User: A histidine sits between two aspartates on a loop of my target, a bacterial BrnT family toxin. My binder is a nanobody.

Target: MNFEWNELKDQRNYKKHGIFFAEAATALFDPHAIQIPDHDSDSSEERFIALGYSIKSRLLIVVYTIRTYVGKEEVYRIISARKATKTEQKQYEK

Starting binder: DVQLQESGGGLVQAGGSLRLSCAASGSIDDFYDMGWWRQAPGKEREFVARIAFGTIKNLADSVKGRFTISIDSAENTLALQMNRLKPEDTAVYYCFASDSREYWGQGTQVTVSS

A model of the two together, with the target as the first chain:
Amino acid sequence: MNFEWNELKDQRNYKKHGIFFAEAATALFDPHAIQIPDHDSDSSEERFIALGYSIKSRLLIVVYTIRTYVGKEEVYRIISARKATKTEQKQYEK
Amino acid sequence: DVQLQESGGGLVQAGGSLRLSCAASGSIDDFYDMGWWRQAPGKEREFVARIAFGTIKNLADSVKGRFTISIDSAENTLALQMNRLKPEDTAVYYCFASDSREYWGQGTQVTVSS
């Protein structure tokens, strides 16, 4: 998997949620991660929400999009990330 | 096989309220994503509201502040409270749910008259 993100959004996300996008990206490698579409009306690109464990063993909600550049494999663009709530953890454990 | 059944549609005057319900044949807690879409005559189906993972709520800009989405675990239903209805809200409203596959109800008509 190839990842990208906006560095300013990464810094803002860390200040707000305590999660760097580099950690968030590792949650997409969780083989049990649950991925669903995100219906954000302001986006021209289809977004997705993942619920998965990071390499730091934290259950995260990660918002991302998938981009395909000419002559390259898919790139996952991280938009935001935060720790999952207890309610969201129950969804993962079911 | 999952079945979704909408109820609560009808005819209402502008400024009025309606509450839609969606009952699932299985446990509502088995879905990762649930929501409402609507389709007016001659238009494409459009997003209205959703709840993901039991916590993440999104509403279309056209209904923010007027519509509220909720899950009633005791009744095993998804609800859409629609307040301050406008003629532009006239449509067939469809319940949507997903557990990695997508399921749709048959729809309920909402008609808002001036």
């Amino acid at each position: 998997m190839n990842f990208e993100w906006n560095e300013l959004k990464d810094q803002r996300n860390y200040k707000k949620h305590g999660i760097f996008f580099a950690e968030a990206a590792t949650a997409l490698f969780d083989p049990h991660a649950i991925q669903i579409p995100d219906h954000d009306s302001d986006s021209s690109e289809e977004r997705f929400i993942a619920l998965g464990y990071s390499i730091k063993s934290r259950l995260l909600i990660v918002v991302y999009t998938i981009r395909t550049y000419v002559g390259k494999e898919e790139v996952y663009r991280i938009i935001s990330a935060r720790k999952a709530t207890k309610t969201e953890q129950k969804q993962y454990e079911k | 096989d999952v079945q979704l059944q909408e109820s609560g549609g009808g005819l209402v005057q502008a400024g009025g309220s309606l509450r839609l319900s969606c009952a699932a044949s299985g446990s509502i807690d088995d879905f990762y994503d649930m929501g409402w879409w609507r389709q007016a005559p001659g238009k494409e189906r459009e997003f209205v509201a959703r709840i993901a993972f039991g916590t993440i709520k999104n509403l279309a800009d056209s209904v923010k502040g007027r519509f509220t989405i909720s899950i009633d675990s005791a009744e095993n239903t998804l609800a859409l409270q629609m307040n301050r209805l406008k003629p532009e809200d006239t449509a067939v409203y469809y319940c949507f749910a997903s557990d990695s596959r997508e399921y749709w109800g048959q729809g309920t008509q909402v008609t808002v008259s001036s």

What surrounds that histidine?

Model: Target His39 belongs to an acidic loop with Asp38, Asp40 and Asp42. The site also includes a greasy strand surface of Ile34, Ile36, Ile49, Leu51 and Ile61, helical Thr87, Glu88 and Gln91, and terminal Lys94. Numbering is sequential, not an antibody scheme. All structures and binding effects here are computed, not measured, and may be mistaken.

User: The starting binder is our baseline, and the first round tries Asp30→Pro in CDR1 and Arg50→Lys in CDR2. Asp30 makes a backbone hydrogen bond to target Lys94. Arg50 salt-bridges target Asp38, bonds to Pro37's backbone and rests on His39. Does the pair hurt or help?

Model: It hurts predicted binding, and no reliable pose emerges. Proline may constrain CDR1, or lysine may fail to reproduce arginine's hydrogen bonds.

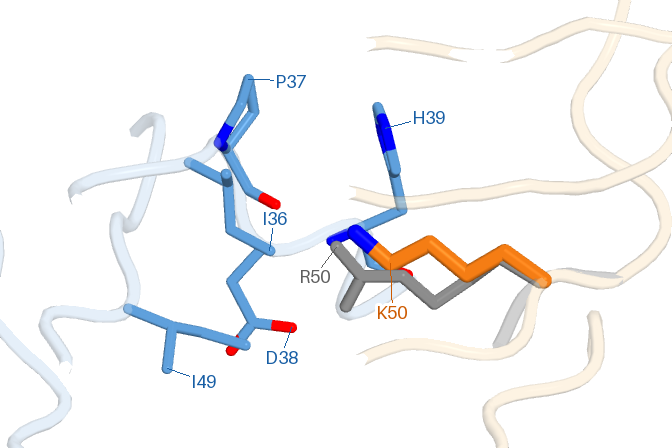
Arg50→Lys near target Pro37, Asp38 and His39, overlaid on the earlier pose, with the old side chain gray, the new orange and target residues blue. Dashes in these pictures mark polar contacts in a single prediction; the text follows the consensus of the predictions, so the two can differ.

User: Next come Arg50→Tyr and Phe53→Tyr. Phe53, in CDR2, touches all five greasy target residues and Gln91. Is binding tighter or looser?

Model: Much looser, in the prediction, with no dependable placement. Tyr53 might bury an unpaired hydroxyl, while Tyr50 brings bulk without arginine's charge.

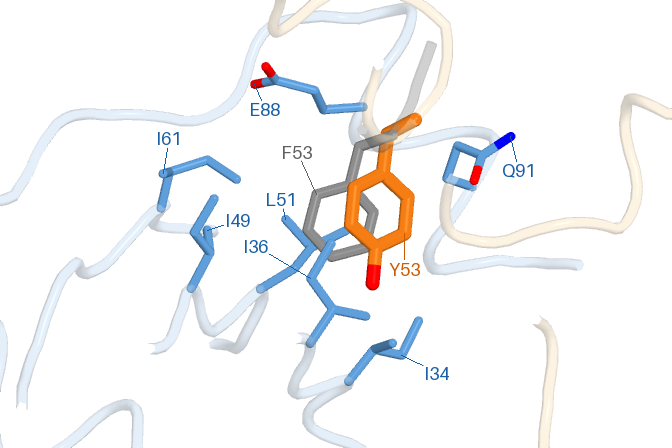
Phe53→Tyr among target Ile36, Ile49 and Leu51, overlaid on the earlier pose.

User: Take Asp30→Tyr and Asp33→Gly, where CDR1's Asp33 lies against target Ile36. True or false: this binds less tightly than the baseline.

Model: True, as modelled, and the pose is uncertain. Glycine may give up the Ile36 contact and loosen the loop, though neither mutation is isolated.

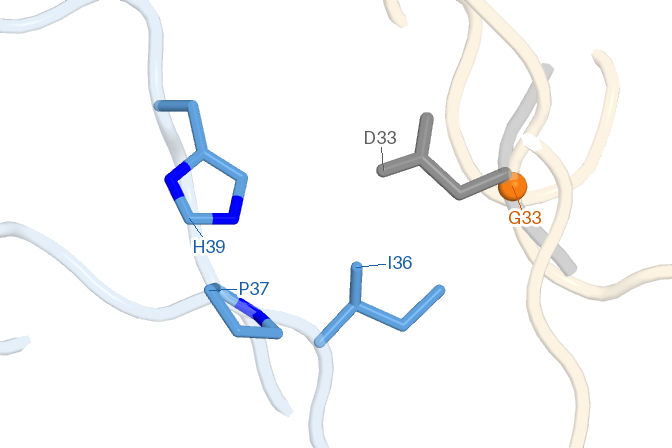
Asp33→Gly near target Ile36 and His39.

User: Consider Phe53→Ile and Ile56→Leu. CDR2's Ile56 shares target Ile49 and Ile61 with Phe53. True or false: binding no longer matches the baseline's strength.

Model: True; predicted binding falls sharply, with no trustworthy pose. Both replacements are hydrophobic, so shape probably matters as well as greasiness.

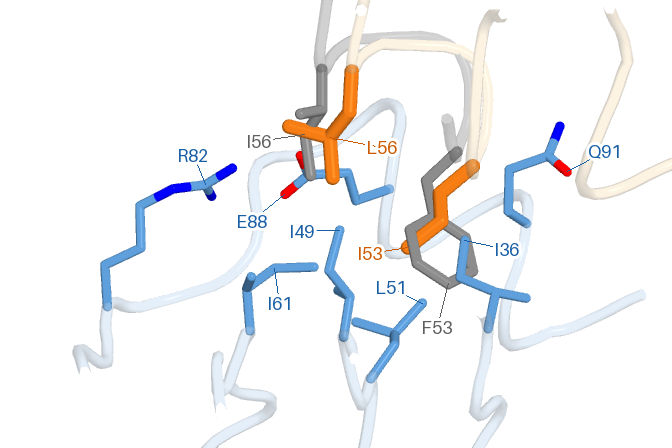
Phe53→Ile and Ile56→Leu beside target Ile49, Leu51 and Ile61.

User: CDR1's Asp29 has a backbone hydrogen bond to target Lys94, and CDR2's Asn58 grazes target Asp38. With Asp29→Ser and Asn58→Lys, would binding stay the same?

Model: No, it is predicted to increase, and this becomes the baseline. Lys58 salt-bridges target Asp38 and Asp40. Ser29 makes a backbone bond to target Gln91, which binder Tyr32 now also touches. Positive charge plausibly suits the acidic loop, though serine may contribute.

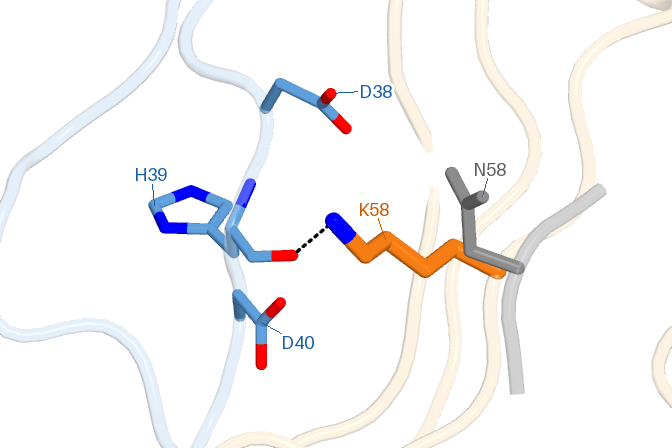
Asn58→Lys beside target Asp38, His39 and Asp40.

User: How do Ser29→Tyr and Phe31→Ser affect the bound state? Both CDR1 residues meet target Gln91, Phe31 only faintly.

Model: The modelled complex is strongly destabilised, without a clear pose. Phe31's faint contact hardly explains that; perhaps it supports the loop, or Tyr29 is too bulky.

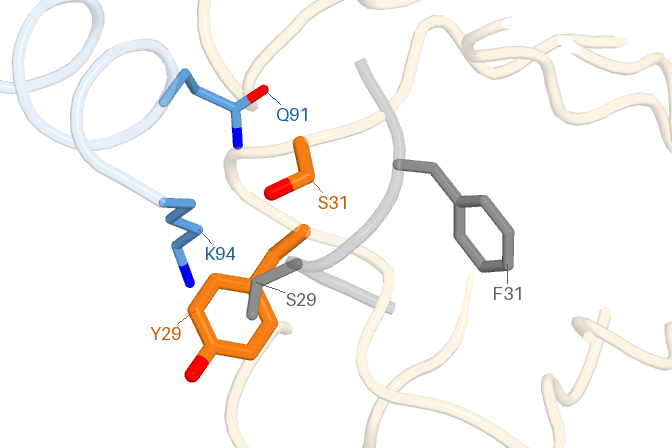
Ser29→Tyr and Phe31→Ser near target Gln91 and Lys94, overlaid on the earlier pose.

User: Asp30 now just brushes target Lys94, and Phe53 still covers the greasy patch. Do Asp30→Ile and Phe53→Arg hurt or help?

Model: They hurt predicted binding badly, leaving no credible placement. Burying arginine's charge among hydrophobic side chains is a likely cost.

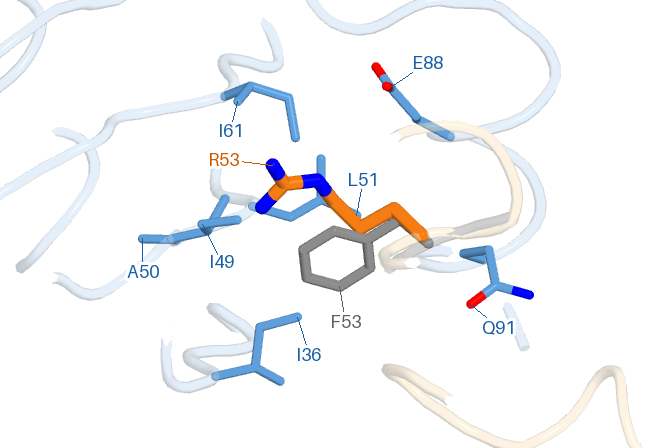
Phe53→Arg among target Ile36, Ile49 and Leu51, overlaid on the earlier pose.

User: Ser29→Asp restores the original residue at the Gln91 bond, and Ala52→Phe enlarges a CDR2 residue that skims target Ile36 and Ile49. Tighter or looser?

Model: Far looser by prediction, and the pose is unresolved. The starting design accommodates Asp29, so I suspect the new ring lacks room.

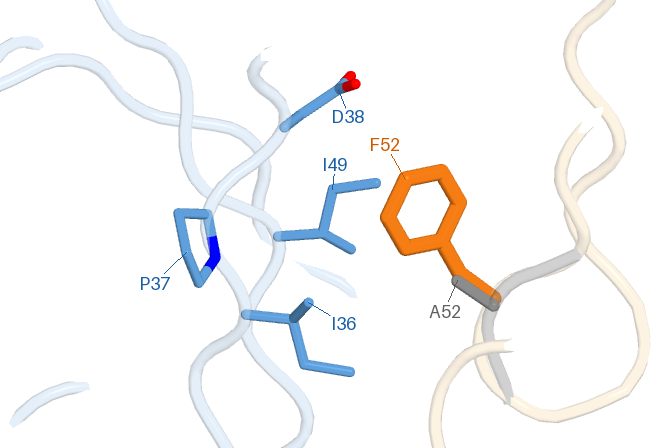
Ala52→Phe near target Ile36 and Ile49.

User: Now Thr55→Gly and Lys58→Asn. CDR2's Thr55 touches target Thr87 and hydrogen-bonds to Glu88; Lys58 pairs with the acidic loop. True or false: this binds less tightly.

Model: True, it is expected to bind much less tightly, with no settled pose. Losing a hydroxyl and a positive charge probably weakens the hold on both helix and loop.

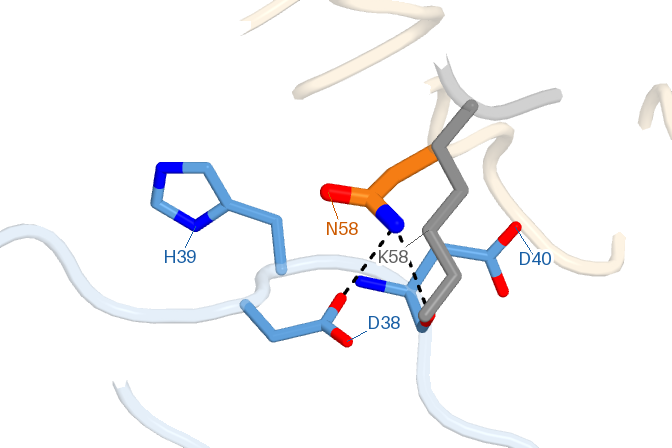
Lys58→Asn beside target Asp38 and Asp40.

User: CDR2's Gly54 hardly reaches target Gln91, and CDR3's Arg101 has no lasting target contact. True or false: with Gly54→Leu and Arg101→Ser, the binder no longer binds as well.

Model: False; it is predicted to bind better and becomes the baseline. Leu54 lies against target Thr87 and Gln91, while binder Asp30 and Tyr32 regain contact with target Lys94. Ser101 stays clear. Leucine probably fills space beside the helix, although its effect isn't isolated.

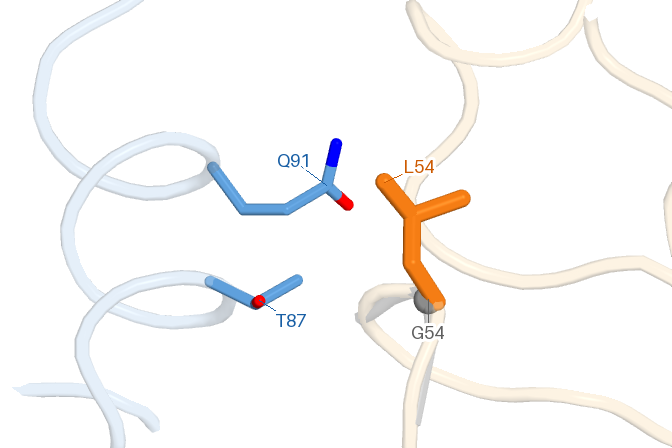
Gly54→Leu beside target Thr87 and Gln91.

User: CDR1's Met34 makes no steady target contact, while Arg50 still engages target Pro37 and Asp38. With Met34→Val and Arg50→Ser, would binding remain the same?

Model: No, computed binding increases, and both mutations enter the baseline. Ser50 only grazes target His39, Val34 makes no steady contact, and binder Asp33 gains a hydrogen bond to His39. Removing arginine may let that bond form while Lys58 serves the acidic loop. Valine could also act from within the fold.

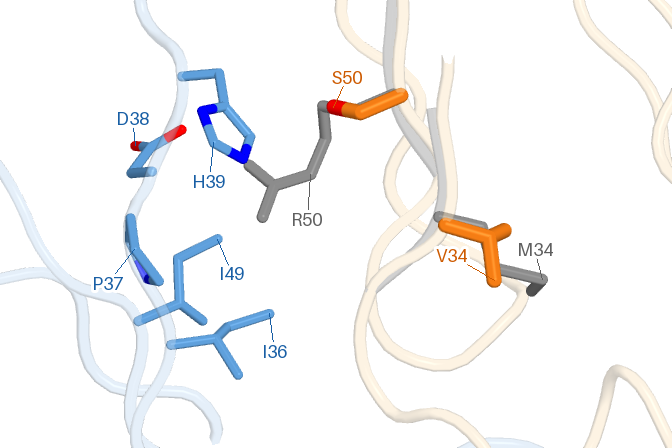
Arg50→Ser and Met34→Val, with target Pro37, Asp38 and His39.

User: What do Tyr32→Asp and Ser100→Arg do to the bound state? CDR1's Tyr32 rests on target Ile34 and Gln91; CDR3's Ser100 has no regular partner.

Model: They greatly destabilise it in the prediction, and no convincing pose remains. Aspartate probably makes a poor cover for Ile34, though Arg100 may also interfere.

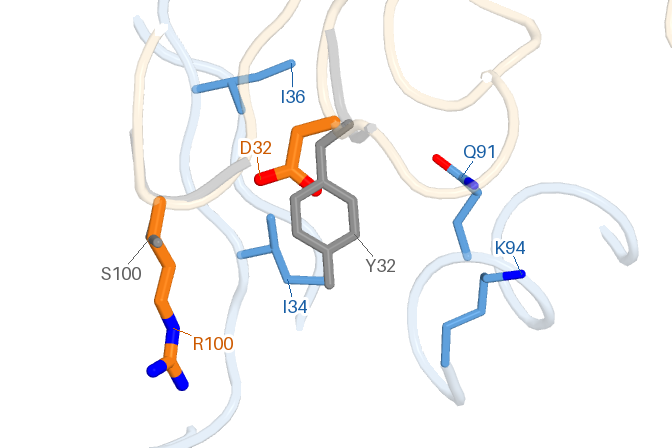
Tyr32→Asp and Ser100→Arg, with target Ile34 and Gln91, overlaid on the earlier pose.

User: Tyr32→Arg and Phe53→Ser replace two rings that touch target Ile34 and Gln91. Do they hurt or help?

Model: Predicted binding suffers greatly, and the placement is unreliable. Charged and small polar side chains likely leave the hydrophobic surface poorly covered.

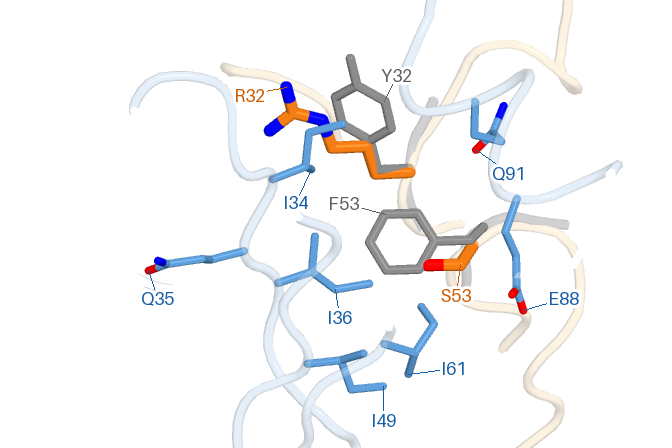
Phe53→Ser and Tyr32→Arg near target Ile34, Ile36 and Gln91, overlaid on the earlier pose.

User: Try Asp33→Ser and Phe53→Leu. Asp33 contacts target Ile36 and His39, and Phe53 spans the patch. Tighter or looser?

Model: Much looser, as computed. Ser33 loses the His39 bond and scarcely meets Ile36. Leu53 keeps target Ile36, Leu51 and Gln91 but misses Ile34, Ile49 and Ile61. Binder Tyr32 picks up target Ile36, and binder Asp61 meets target Asp42, apparently without making up the loss.

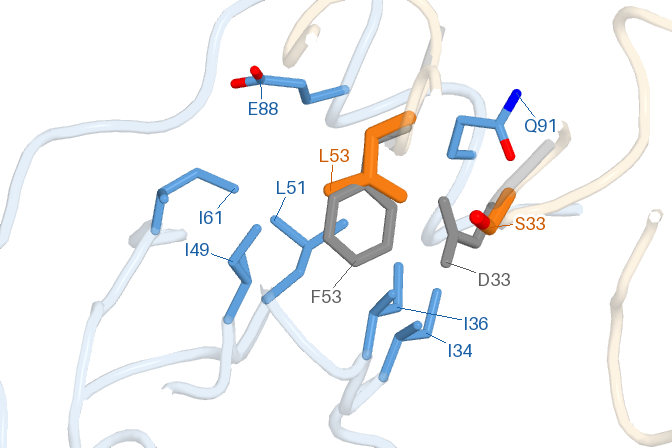
Phe53→Leu and Asp33→Ser, with target Ile34, Ile36, Ile49 and Ile61.

User: Ser29 has its backbone bond to target Gln91, and Asp30 again only brushes Lys94. True or false: Ser29→Gln with Asp30→Tyr binds less tightly.

Model: False; predicted binding is roughly equal, so the baseline stays. Gln29 keeps the bond, and Tyr30 leans on target Lys94 with a backbone bond of its own. Backbone bonding may explain the tolerance. It also points toward Gly33 as the trouble in the earlier Tyr30 variant.

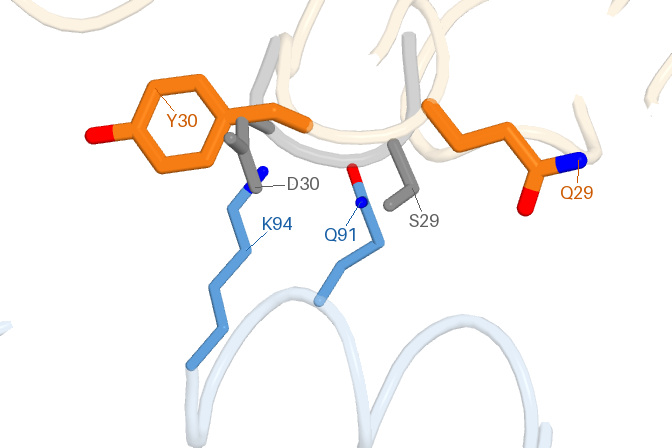
Ser29→Gln and Asp30→Tyr beside target Gln91 and Lys94.

User: Phe31 grazes target Gln91, and Leu54 lies on Thr87 and Gln91. True or false: with Phe31→Asn and Leu54→Gln, the binder no longer binds as well.

Model: True, it is modelled to bind far less well, with no firm pose. Glutamine may pack poorly on the helix. Both variants lacking Phe31 fare badly, hinting that it supports CDR1.

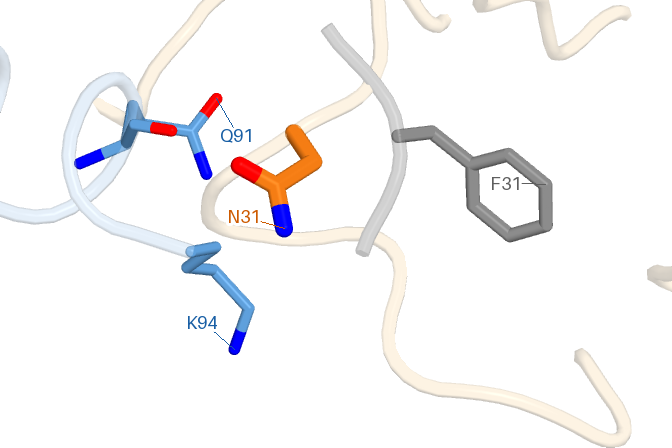
Phe31→Asn near target Gln91 and Lys94, overlaid on the earlier pose.

User: Phe53 and Ile56 both reach target Ile49 and Ile61. With Phe53→Leu and Ile56→Leu, would binding stay the same?

Model: No, predicted binding drops steeply. Leu53 again holds only target Ile36, Leu51 and Gln91, and Leu56 only Ile49. Binder Tyr32 and Ala52 pick up target Ile36, but neither leucine covers Ile61, which probably matters.

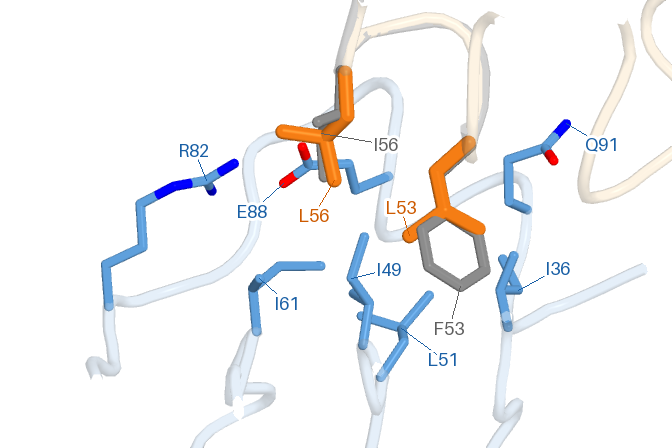
Phe53→Leu and Ile56→Leu beside target Ile49, Leu51 and Ile61.

User: Ser50 skims target His39, and Phe53 covers the strands. How do Ser50→Asn and Phe53→Leu affect the bound state?

Model: The computed complex is destabilised. Asn50 has no steady contact, and Leu53 shows the same reduced reach, although binder Ala52 gains target Ile36. The missing ring is the likelier cause.

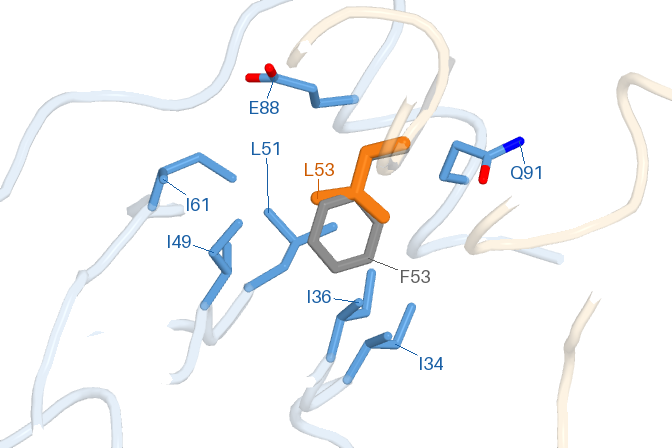
Phe53→Leu among target Ile34, Ile36, Ile49 and Ile61.

User: Do Ser50→Thr, beside target His39, and Ile56→Leu, on target Ile49 and Ile61, hurt or help?

Model: They hurt predicted binding. Thr50 packs against His39 and Leu56 keeps both partners, so the contacts don't explain the decline.

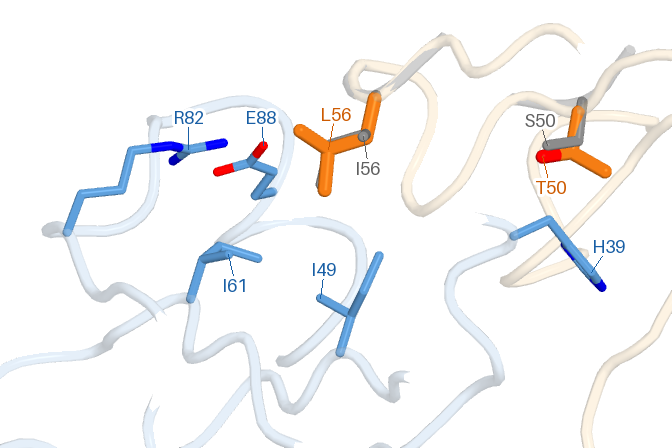
Ile56→Leu and Ser50→Thr, with target His39, Ile49 and Ile61.

User: Which design comes out best, and what does this target want?

Model: The best carries Asp29→Ser, Met34→Val, Arg50→Ser, Gly54→Leu, Asn58→Lys and Arg101→Ser. It is predicted to bind far better than the start, with a confidently modelled interface.

Final binder: DVQLQESGGGLVQAGGSLRLSCAASGSISDFYDVGWWRQAPGKEREFVASIAFLTIKKLADSVKGRFTISIDSAENTLALQMNRLKPEDTAVYYCFASDSSEYWGQGTQVTVSS

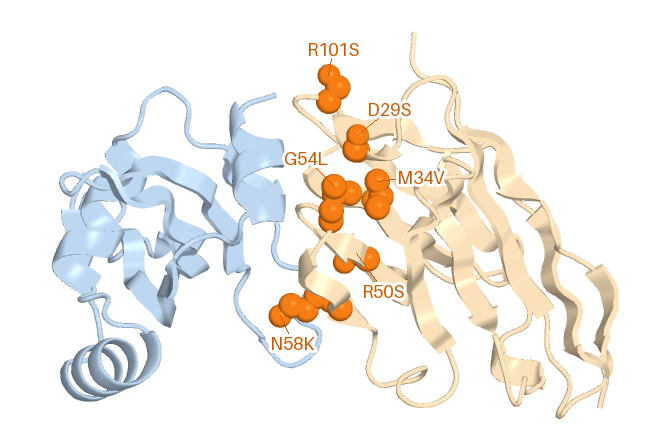
The whole final complex, target pale blue and binder pale orange, with side chains that differ from the start as orange spheres.

The predictions favor binder Phe53 spanning the target's greasy strands, flanked by Tyr32 and Ile56. Against the target helix, they favor hydrophobic Leu54 and Thr55, whose hydroxyl can bond to Glu88. At the acidic loop, they favor Lys58 pairing with target Asp38, a small Ser50, and Asp33 bonding to target His39, which binder framework residues Trp37 and Phe47 also cradle. Binder positions 29 and 30 allow some variety, while binder Asp61 near target Asp42 remains a possible repulsion.

Because mutations come in pairs, individual effects are inferred. Still, the predictions argue against smaller, polar or charged replacements for binder Phe53, charge at 32, bulk at 52, leucine at 56, and removing the Phe31 ring or the Asp33 and Thr55 side chains.